Student: What chemical problem does this site pose for a nanobody?

Tutor: The target, a GreA/GreB C-terminal domain-containing transcription elongation factor from an unclassified Chloroflexota bacterium, mixes oily and acidic side chains across its strands and loops. A binder must cover the oily ones without burying unpartnered charges. All structures and binding changes here are computed, with nothing measured in a lab.

Student: Here are the sequences, numbered sequentially rather than by an antibody scheme.

Target: MRINTARAELGSRVILRDLSSNEELQCTLVSPNEVDPVKGKISVVSPIGKALLDRSSGEVVEVVVPVGTMRYRIEAIEH

Starting nanobody: EVQLVESGGGLVQAGGSLRLSCVASGIDISNSRLAWYRQPPGNERDWVATIDGDSTDYADSVKGRFTVSRDNAKNTLYLQMNSLEPEDTATYYCWDKDAFIWGQGTLVTVSS

Folding the sequences together gives this model.
């Protein structure tokens, strides 16, 4: 059985490290009609969702937000 | 509509104080991990402070001068900035880390 190397997809729970503060964050990628910000359910079409989609652990993604470009490293992806 | 709106910025002399507010609407931030970031003119953005429950953490450059707090009844995050220095000049942004929602920023200018 091949161990599936996780790529972020719809339904993935993604553990991130904010490279500016070195803090861990988490979110779950969902469809737009399932968004729940309080529970960390983030749309796959949002800026952060688009940046994470189809990425693997160890990758650094950049997200443009009002404060500028945020850099996150993907620490883990859970399905 | 879900929003975070910062206010309280302005022009202040070195050594002065300001209190920034970040008011949330459309989302309850009572149990969120919240942060302040700042963007100095022409420089990379800096993390300033985080509040998570009763736990607070600060960048070394602001420790002892800045205090982050929240008032859950007003759904508001605060940043009390004391002993301001010209190097604190920046646009300050609040962030709900769990919801991945950012405010639009409030400008603080510290003159010497």
């Amino acid at each position: 059985m091949r161990i599936n190397t996780a790529r972020a997809e719809l339904g993935s729970r993604v553990i991130l490290r904010d490279l500016s503060s070195n803090e861990e964050l988490q979110c779950t990628l969902v469809s737009p009609n399932e968004v729940d910000p309080v529970k960390g359910k983030i749309s796959v079409v949002s800026p952060i969702g688009k940046a994470l989609l189809d990425r693997s652990s160890g990758e650094v993604v950049e997200v443009v937000v009002p404060v500028g470009t945020m850099r996150y490293r993907i620490e883990a992806i859970e399905h | 509509e879900v929003q975070l709106v910062e206010s309280g910025g302005g022009l202040v002399q070195a050594g002065g104080s300001l209190r920034l507010s970040c008011v949330a609407s459309g989302i309850d931030i009572s149990n969120s991990r919240l942060a302040w970031y700042r963007q100095p003119p022409g420089n990379e953005r800096d993390w300033v402070a985080t509040i998570d429950g009763d736990s607070t953490d600060y960048a070394d450059s602001v420790k002892g001068r800045f205090t982050v707090s929240r008032d859950n009844a007003k759904n508001t995050l605060y940043l009390q900035m004391n002993s301001l220095e010209p190097e604190d000049t920046a646009t300050y942004y609040c962030w709900d880390k769990d919801a991945f929602i950012w405010g639009q920023g409030t400008l603080v200018t510290v003159s010497s």

If we change the binder's arginine 33 to leucine, does it hold on any differently?

Tutor: Yes, it is predicted to lose hold. Arg33, in CDR1, hydrogen-bonds to the backbone of target Glu24 and rests against Leu25. Leucine cannot make that bond, and no reliable pose emerges.

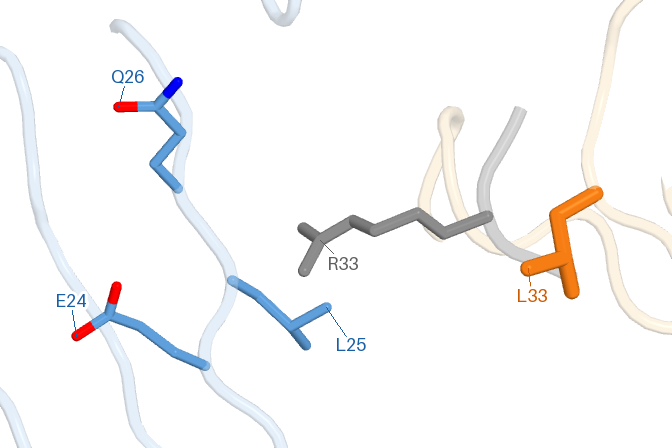
Arginine 33 to leucine by target Glu24, Leu25 and Gln26, with the old side chain gray, the new orange and the target blue. Each close-up shows one of several predicted models, with close polar atoms joined by dashes; the text counts only contacts that most of the models share.

Student: Is alanine 99 to phenylalanine bad news?

Tutor: Yes, predicted binding falls. Ala99, in CDR3, sits against Pro37 on a target loop. The variant has no trustworthy placement, perhaps because a ring needs too much room.

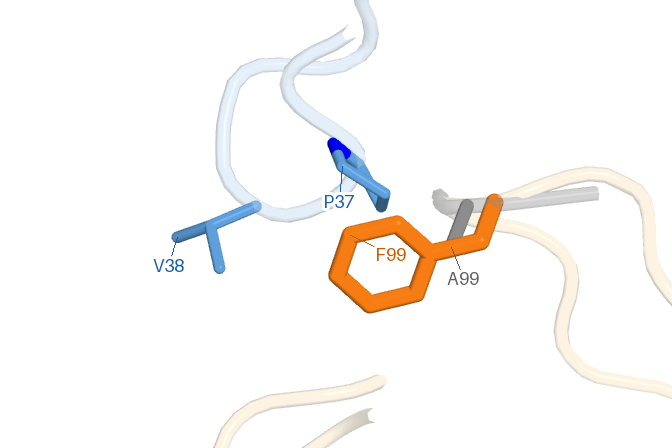
Alanine 99 to phenylalanine by target Pro37 and Val38.

Student: Would that same change, together with phenylalanine 100 to proline, hurt?

Tutor: Yes, it is predicted to hurt, and the pose is uncertain. Phe100, also in CDR3, nestles among target Leu16, Leu25, Cys27, Ile42 and Ile48. Proline would cover less, but the change at 99 is unfavorable alone, so we cannot isolate proline's effect.

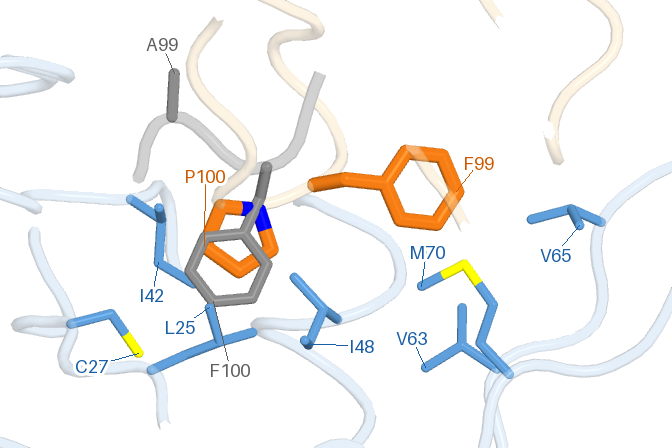
Phenylalanine 100 to proline and alanine 99 to phenylalanine, with target Leu25, Cys27, Ile42, Ile48 and neighbors.

Student: Is lysine 97 to serine worth pursuing?

Tutor: No, it is expected to bind worse. Lys97, in CDR3, forms a salt bridge with target Glu23 and lies along Leu25. Serine has neither the charge nor the reach, which may be why no convincing pose appears.

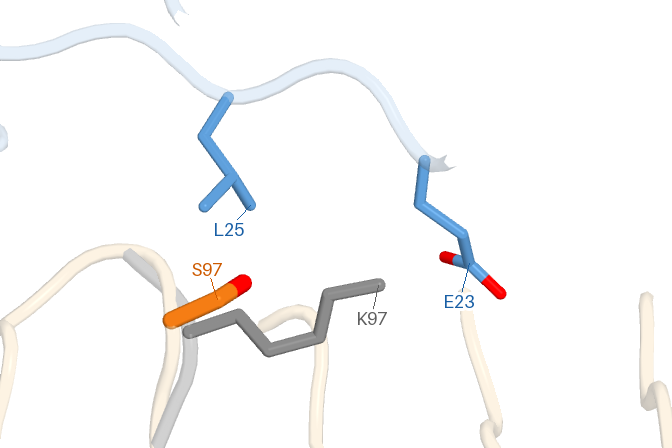
Lysine 97 to serine by target Glu23 and Leu25.

Student: Would arginine 33 to isoleucine be worth keeping?

Tutor: No, modelled binding declines, with no dependable pose. Like leucine, isoleucine offers the backbone of target Glu24 no hydrogen bond, so an oily side chain seems insufficient. The starting sequence remains our working design.

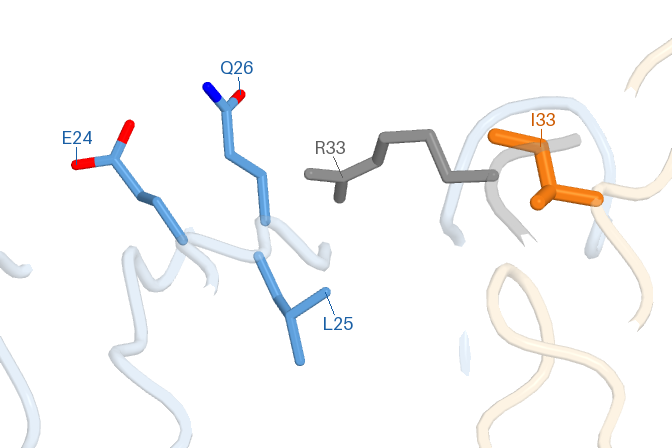
Arginine 33 to isoleucine by target Glu24, Leu25 and Gln26.

Student: Is binding lost with aspartate 28 to threonine plus alanine 99 to glycine?

Tutor: No, the prediction is a gain, and both enter the working design. Position 28, in CDR1, has no stable target contact before or after. Gly99 only grazes target Pro37 and Ile42, while Phe100 now reaches Tyr72 and the binder's Thr50 loses its packing against Glu23. Glycine may let CDR3 settle differently, but this step cannot credit either change alone.

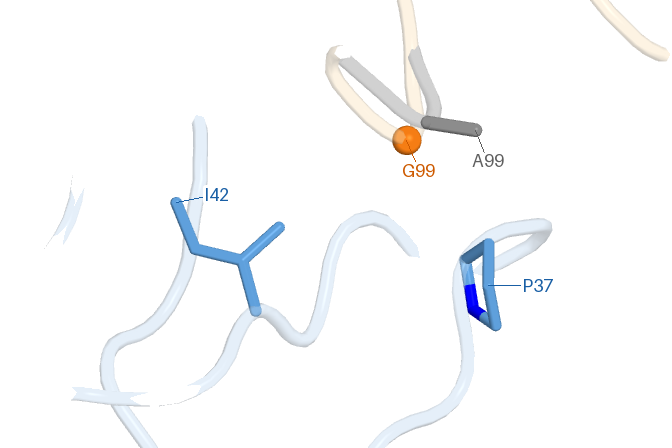
Alanine 99 to glycine by target Pro37 and Ile42.

Student: Does phenylalanine 100 to tyrosine alter the binder's hold?

Tutor: Yes, the predicted hold is far weaker, with no credible pose. Phe100 occupies a largely oily pocket formed by the target's strands and helical Ile48. Tyrosine's hydroxyl might be buried there without a partner.

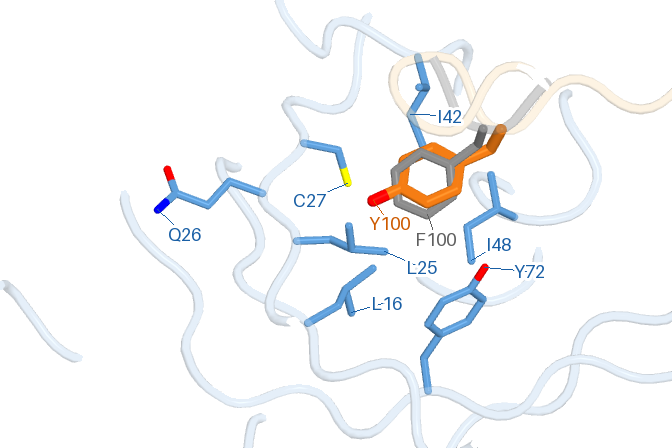
Phenylalanine 100 to tyrosine amid target Leu16, Leu25, Cys27, Ile42, Ile48 and Tyr72.

Student: Is phenylalanine 100 to isoleucine bad news?

Tutor: Yes, very bad news in the prediction, and the binder's placement is unresolved. Isoleucine is oily but shorter and branched, so it probably cannot span the target pocket as a flat ring does.

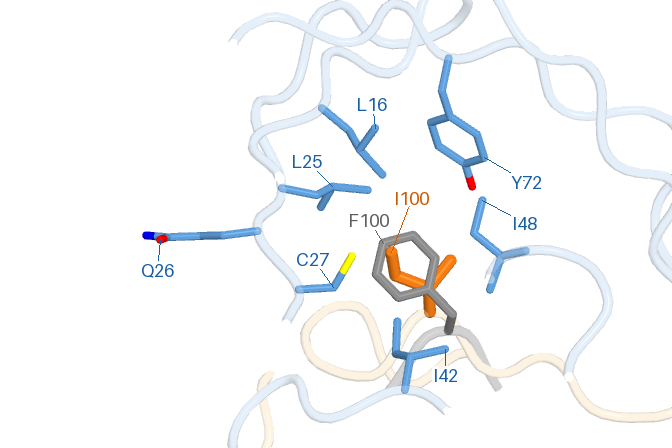
Phenylalanine 100 to isoleucine amid target Leu16, Leu25, Cys27, Ile42, Ile48 and Tyr72.

Student: Would phenylalanine 100 to asparagine hurt?

Tutor: Yes, it is predicted to hurt badly, again without a reliable pose. A small polar amide would likely underfill the pocket and be poorly compensated for leaving water. Phe100 stays.

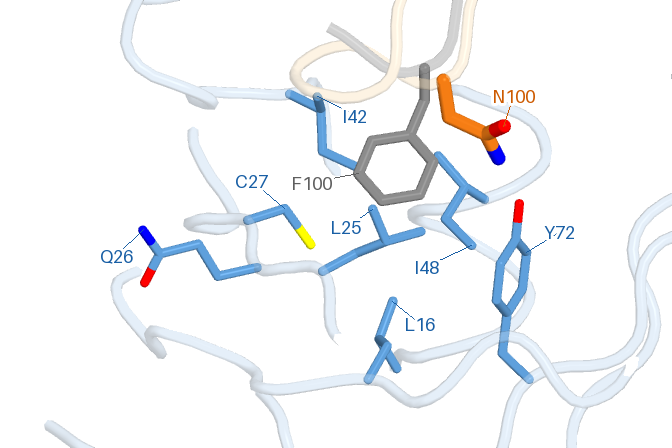
Phenylalanine 100 to asparagine, overlaid on the earlier pose amid target Leu16, Leu25, Cys27, Ile42, Ile48 and Tyr72.

Student: Is threonine 50 to serine worth pursuing?

Tutor: Yes, it is expected to bind better, so it joins the working design. Thr50, in CDR2, now hardly meets target Glu23, whereas Ser50 hydrogen-bonds to it. Dropping the methyl may free the hydroxyl to aim at the carboxylate. The binder's framework also closes in, with Tyr37 and Trp47 against target Ser20, and Arg45 against Thr69.

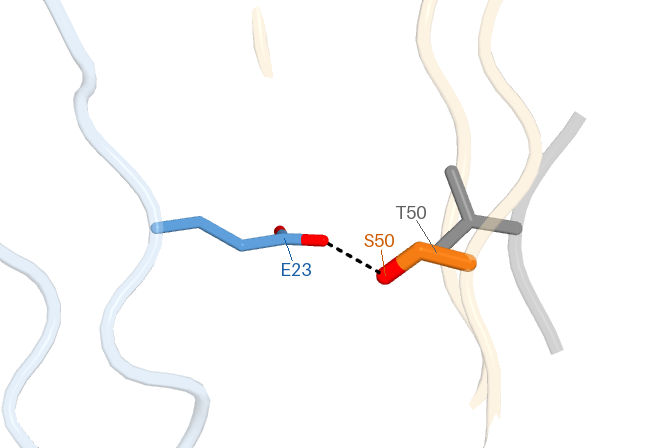
Threonine 50 to serine by target Glu23.

Student: If we adopt phenylalanine 100 to tryptophan, is it worth keeping?

Tutor: No, computed binding declines. Trp100 keeps the same pocket partners and adds a hydrogen bond to the backbone of target Gln26, but the framework packing just gained on Ser20 and Thr69 disappears. The larger ring may shift the whole binder, so one extra bond can cost contact elsewhere.

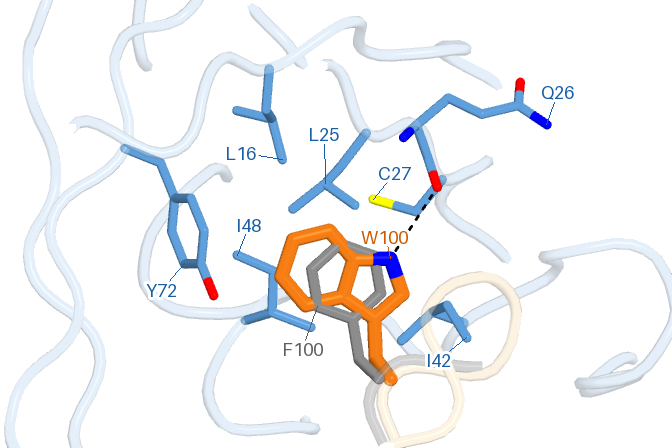
Phenylalanine 100 to tryptophan amid target Leu16, Leu25, Gln26, Cys27, Ile42, Ile48 and Tyr72.

Student: Is binding lost with aspartate 98 to lysine?

Tutor: No, a large gain is predicted, and we carry it forward. Asp98, in CDR3, only skims target Gln26 and the stretch from Pro37 to Ile42, while Lys98 lies against target Lys39. The binder's Trp95 gains contact with target Met70, and its Asp57 no longer sits near the like-charged Glu23. Two lysines cannot form a salt bridge, so the benefit may come from carbon-chain packing or from removing a negative charge that faces an acidic target.

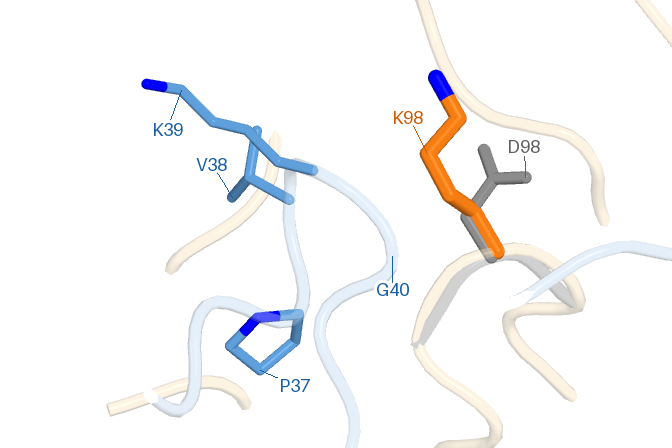
Aspartate 98 to lysine by target Pro37, Val38, Lys39 and Gly40.

Student: With arginine 33 to lysine, does the binder hold on differently?

Tutor: Yes, its modelled hold weakens. Lys33 retains the charge but loses the bond to target Glu24's backbone and finds no lasting contact, while the binder's Asp57 returns near Glu23. Arginine's reach and broad hydrogen-bonding tip appear to matter beyond charge.

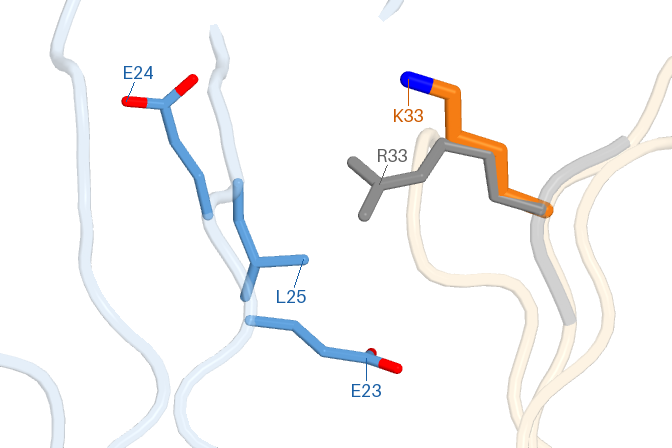
Arginine 33 to lysine by target Glu23, Glu24 and Leu25.

Student: Is lysine 97 to serine bad news in the present working design?

Tutor: Yes, predicted binding drops sharply and the pose becomes uncertain. The changes we have kept evidently cannot replace Lys97's salt bridge to target Glu23 and its contact with Leu25.

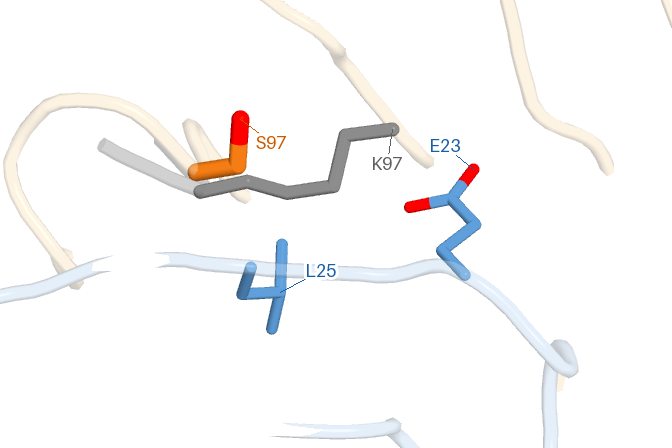
Lysine 97 to serine by target Glu23 and Leu25.

Student: Would aspartate 96 to glutamate with lysine 97 to arginine hurt?

Tutor: Yes, the pair is predicted to hurt greatly. Position 96, in CDR3, just brushes target Pro37 either way. Arg97 keeps the Glu23 salt bridge and bonds to Glu24's backbone, but Arg33 loses its own bond there. The binder's Tyr37 also leaves target Ser20 and Val67, although its Ile27 gains Val38. The arginines may compete, but neither change is tested alone.

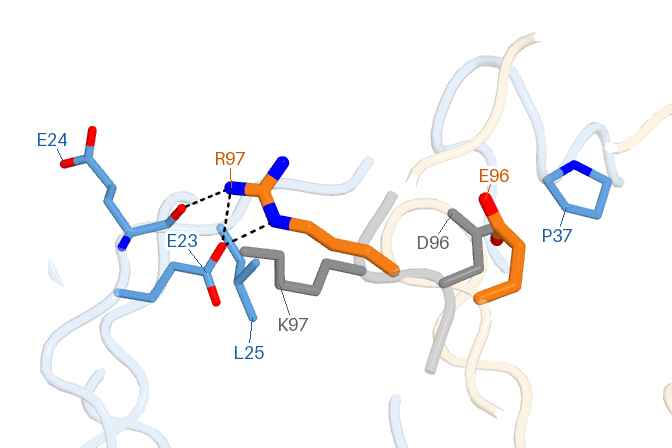
Lysine 97 to arginine and aspartate 96 to glutamate, with target Glu23, Glu24, Leu25 and Pro37.

Student: Is serine 50 to glycine with phenylalanine 100 to tyrosine worth pursuing?

Tutor: No, it is expected to bind far worse, with no settled pose. Glycine removes the hydroxyl that bonds to target Glu23, and tyrosine puts one into the oily pocket. Tyrosine is already very costly alone in an earlier step, so glycine's share is unknown.

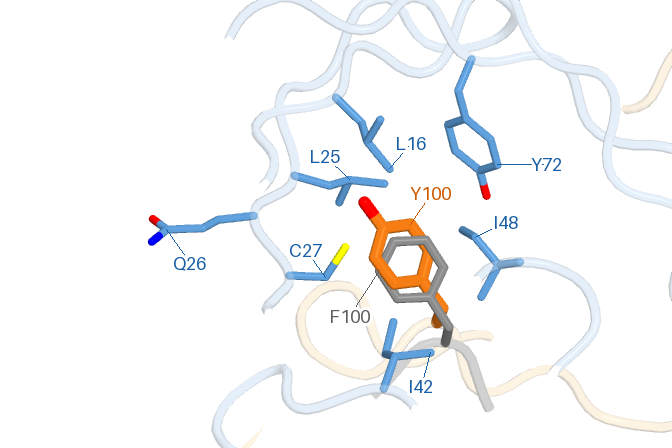
Phenylalanine 100 to tyrosine amid target Leu16, Leu25, Cys27, Ile42, Ile48 and Tyr72.

Student: Would returning serine 50 to threonine be worth keeping?

Tutor: No, predicted binding declines steeply. Thr50 loses the bond to target Glu23, and the binder's Tyr37 comes away from Ser20, Val67 and Met70. In CDR1, Ile27 and Asn31 instead meet target Pro37 and Val38, suggesting that one methyl tips the binder into a poorer orientation.

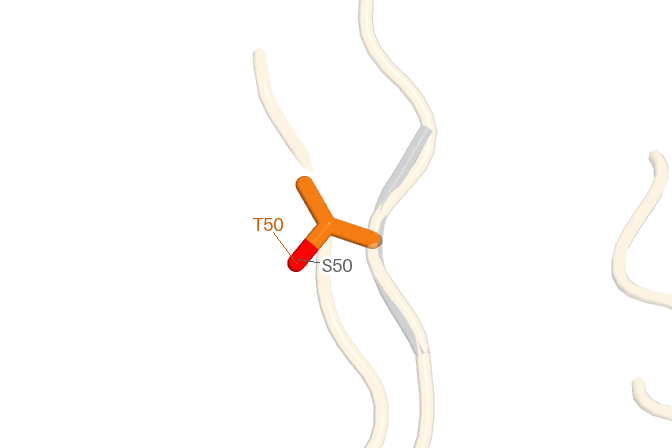
Serine 50 to threonine, with the old binder overlaid on the new pose and no target residue near enough to draw.

Student: Which design comes out best overall?

Tutor: The one combining aspartate 28 to threonine, threonine 50 to serine, aspartate 98 to lysine and alanine 99 to glycine. It has a confidently modelled interface and is predicted to bind far better than the start.

Final nanobody: EVQLVESGGGLVQAGGSLRLSCVASGITISNSRLAWYRQPPGNERDWVASIDGDSTDYADSVKGRFTVSRDNAKNTLYLQMNSLEPEDTATYYCWDKKGFIWGQGTLVTVSS

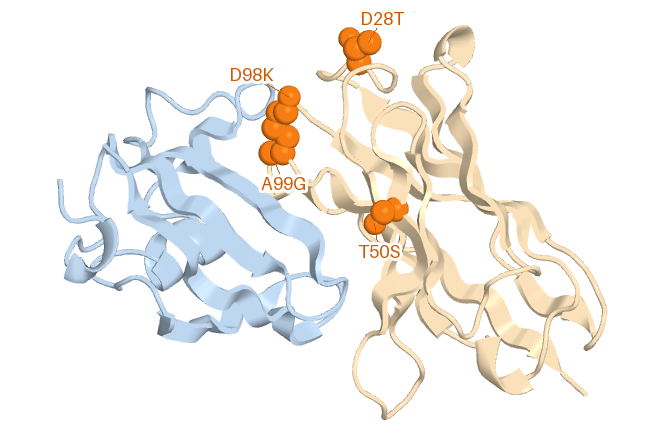
The final complex, with the target pale blue, the binder pale orange and the changed side chains as orange spheres.

Student: What does this target want from a binder?

Tutor: The predictions favor phenylalanine at binder position 100, filling the oily pocket. Along the target's acidic strand, they favor lysine at 97 and serine at 50 for Glu23, and arginine at 33 for the Glu24 backbone. They prefer lysine to aspartate at 98, and a small residue at 99, though glycine's benefit is not separated from that of Thr28.

The binder's Tyr37, Arg45, Trp47, Tyr93, Trp95 and Trp102 supply a broad, mostly aromatic face against the target around Ser20, Val67 and Met70. These positions are never varied, but several weaker variants lose contact there.

The predictions argue against a polar, smaller or larger side chain at 100, bulk at 99, threonine at 50, serine at 97, and oily residues or lysine at 33. They also disfavor gaining a local hydrogen bond at the expense of that broad face.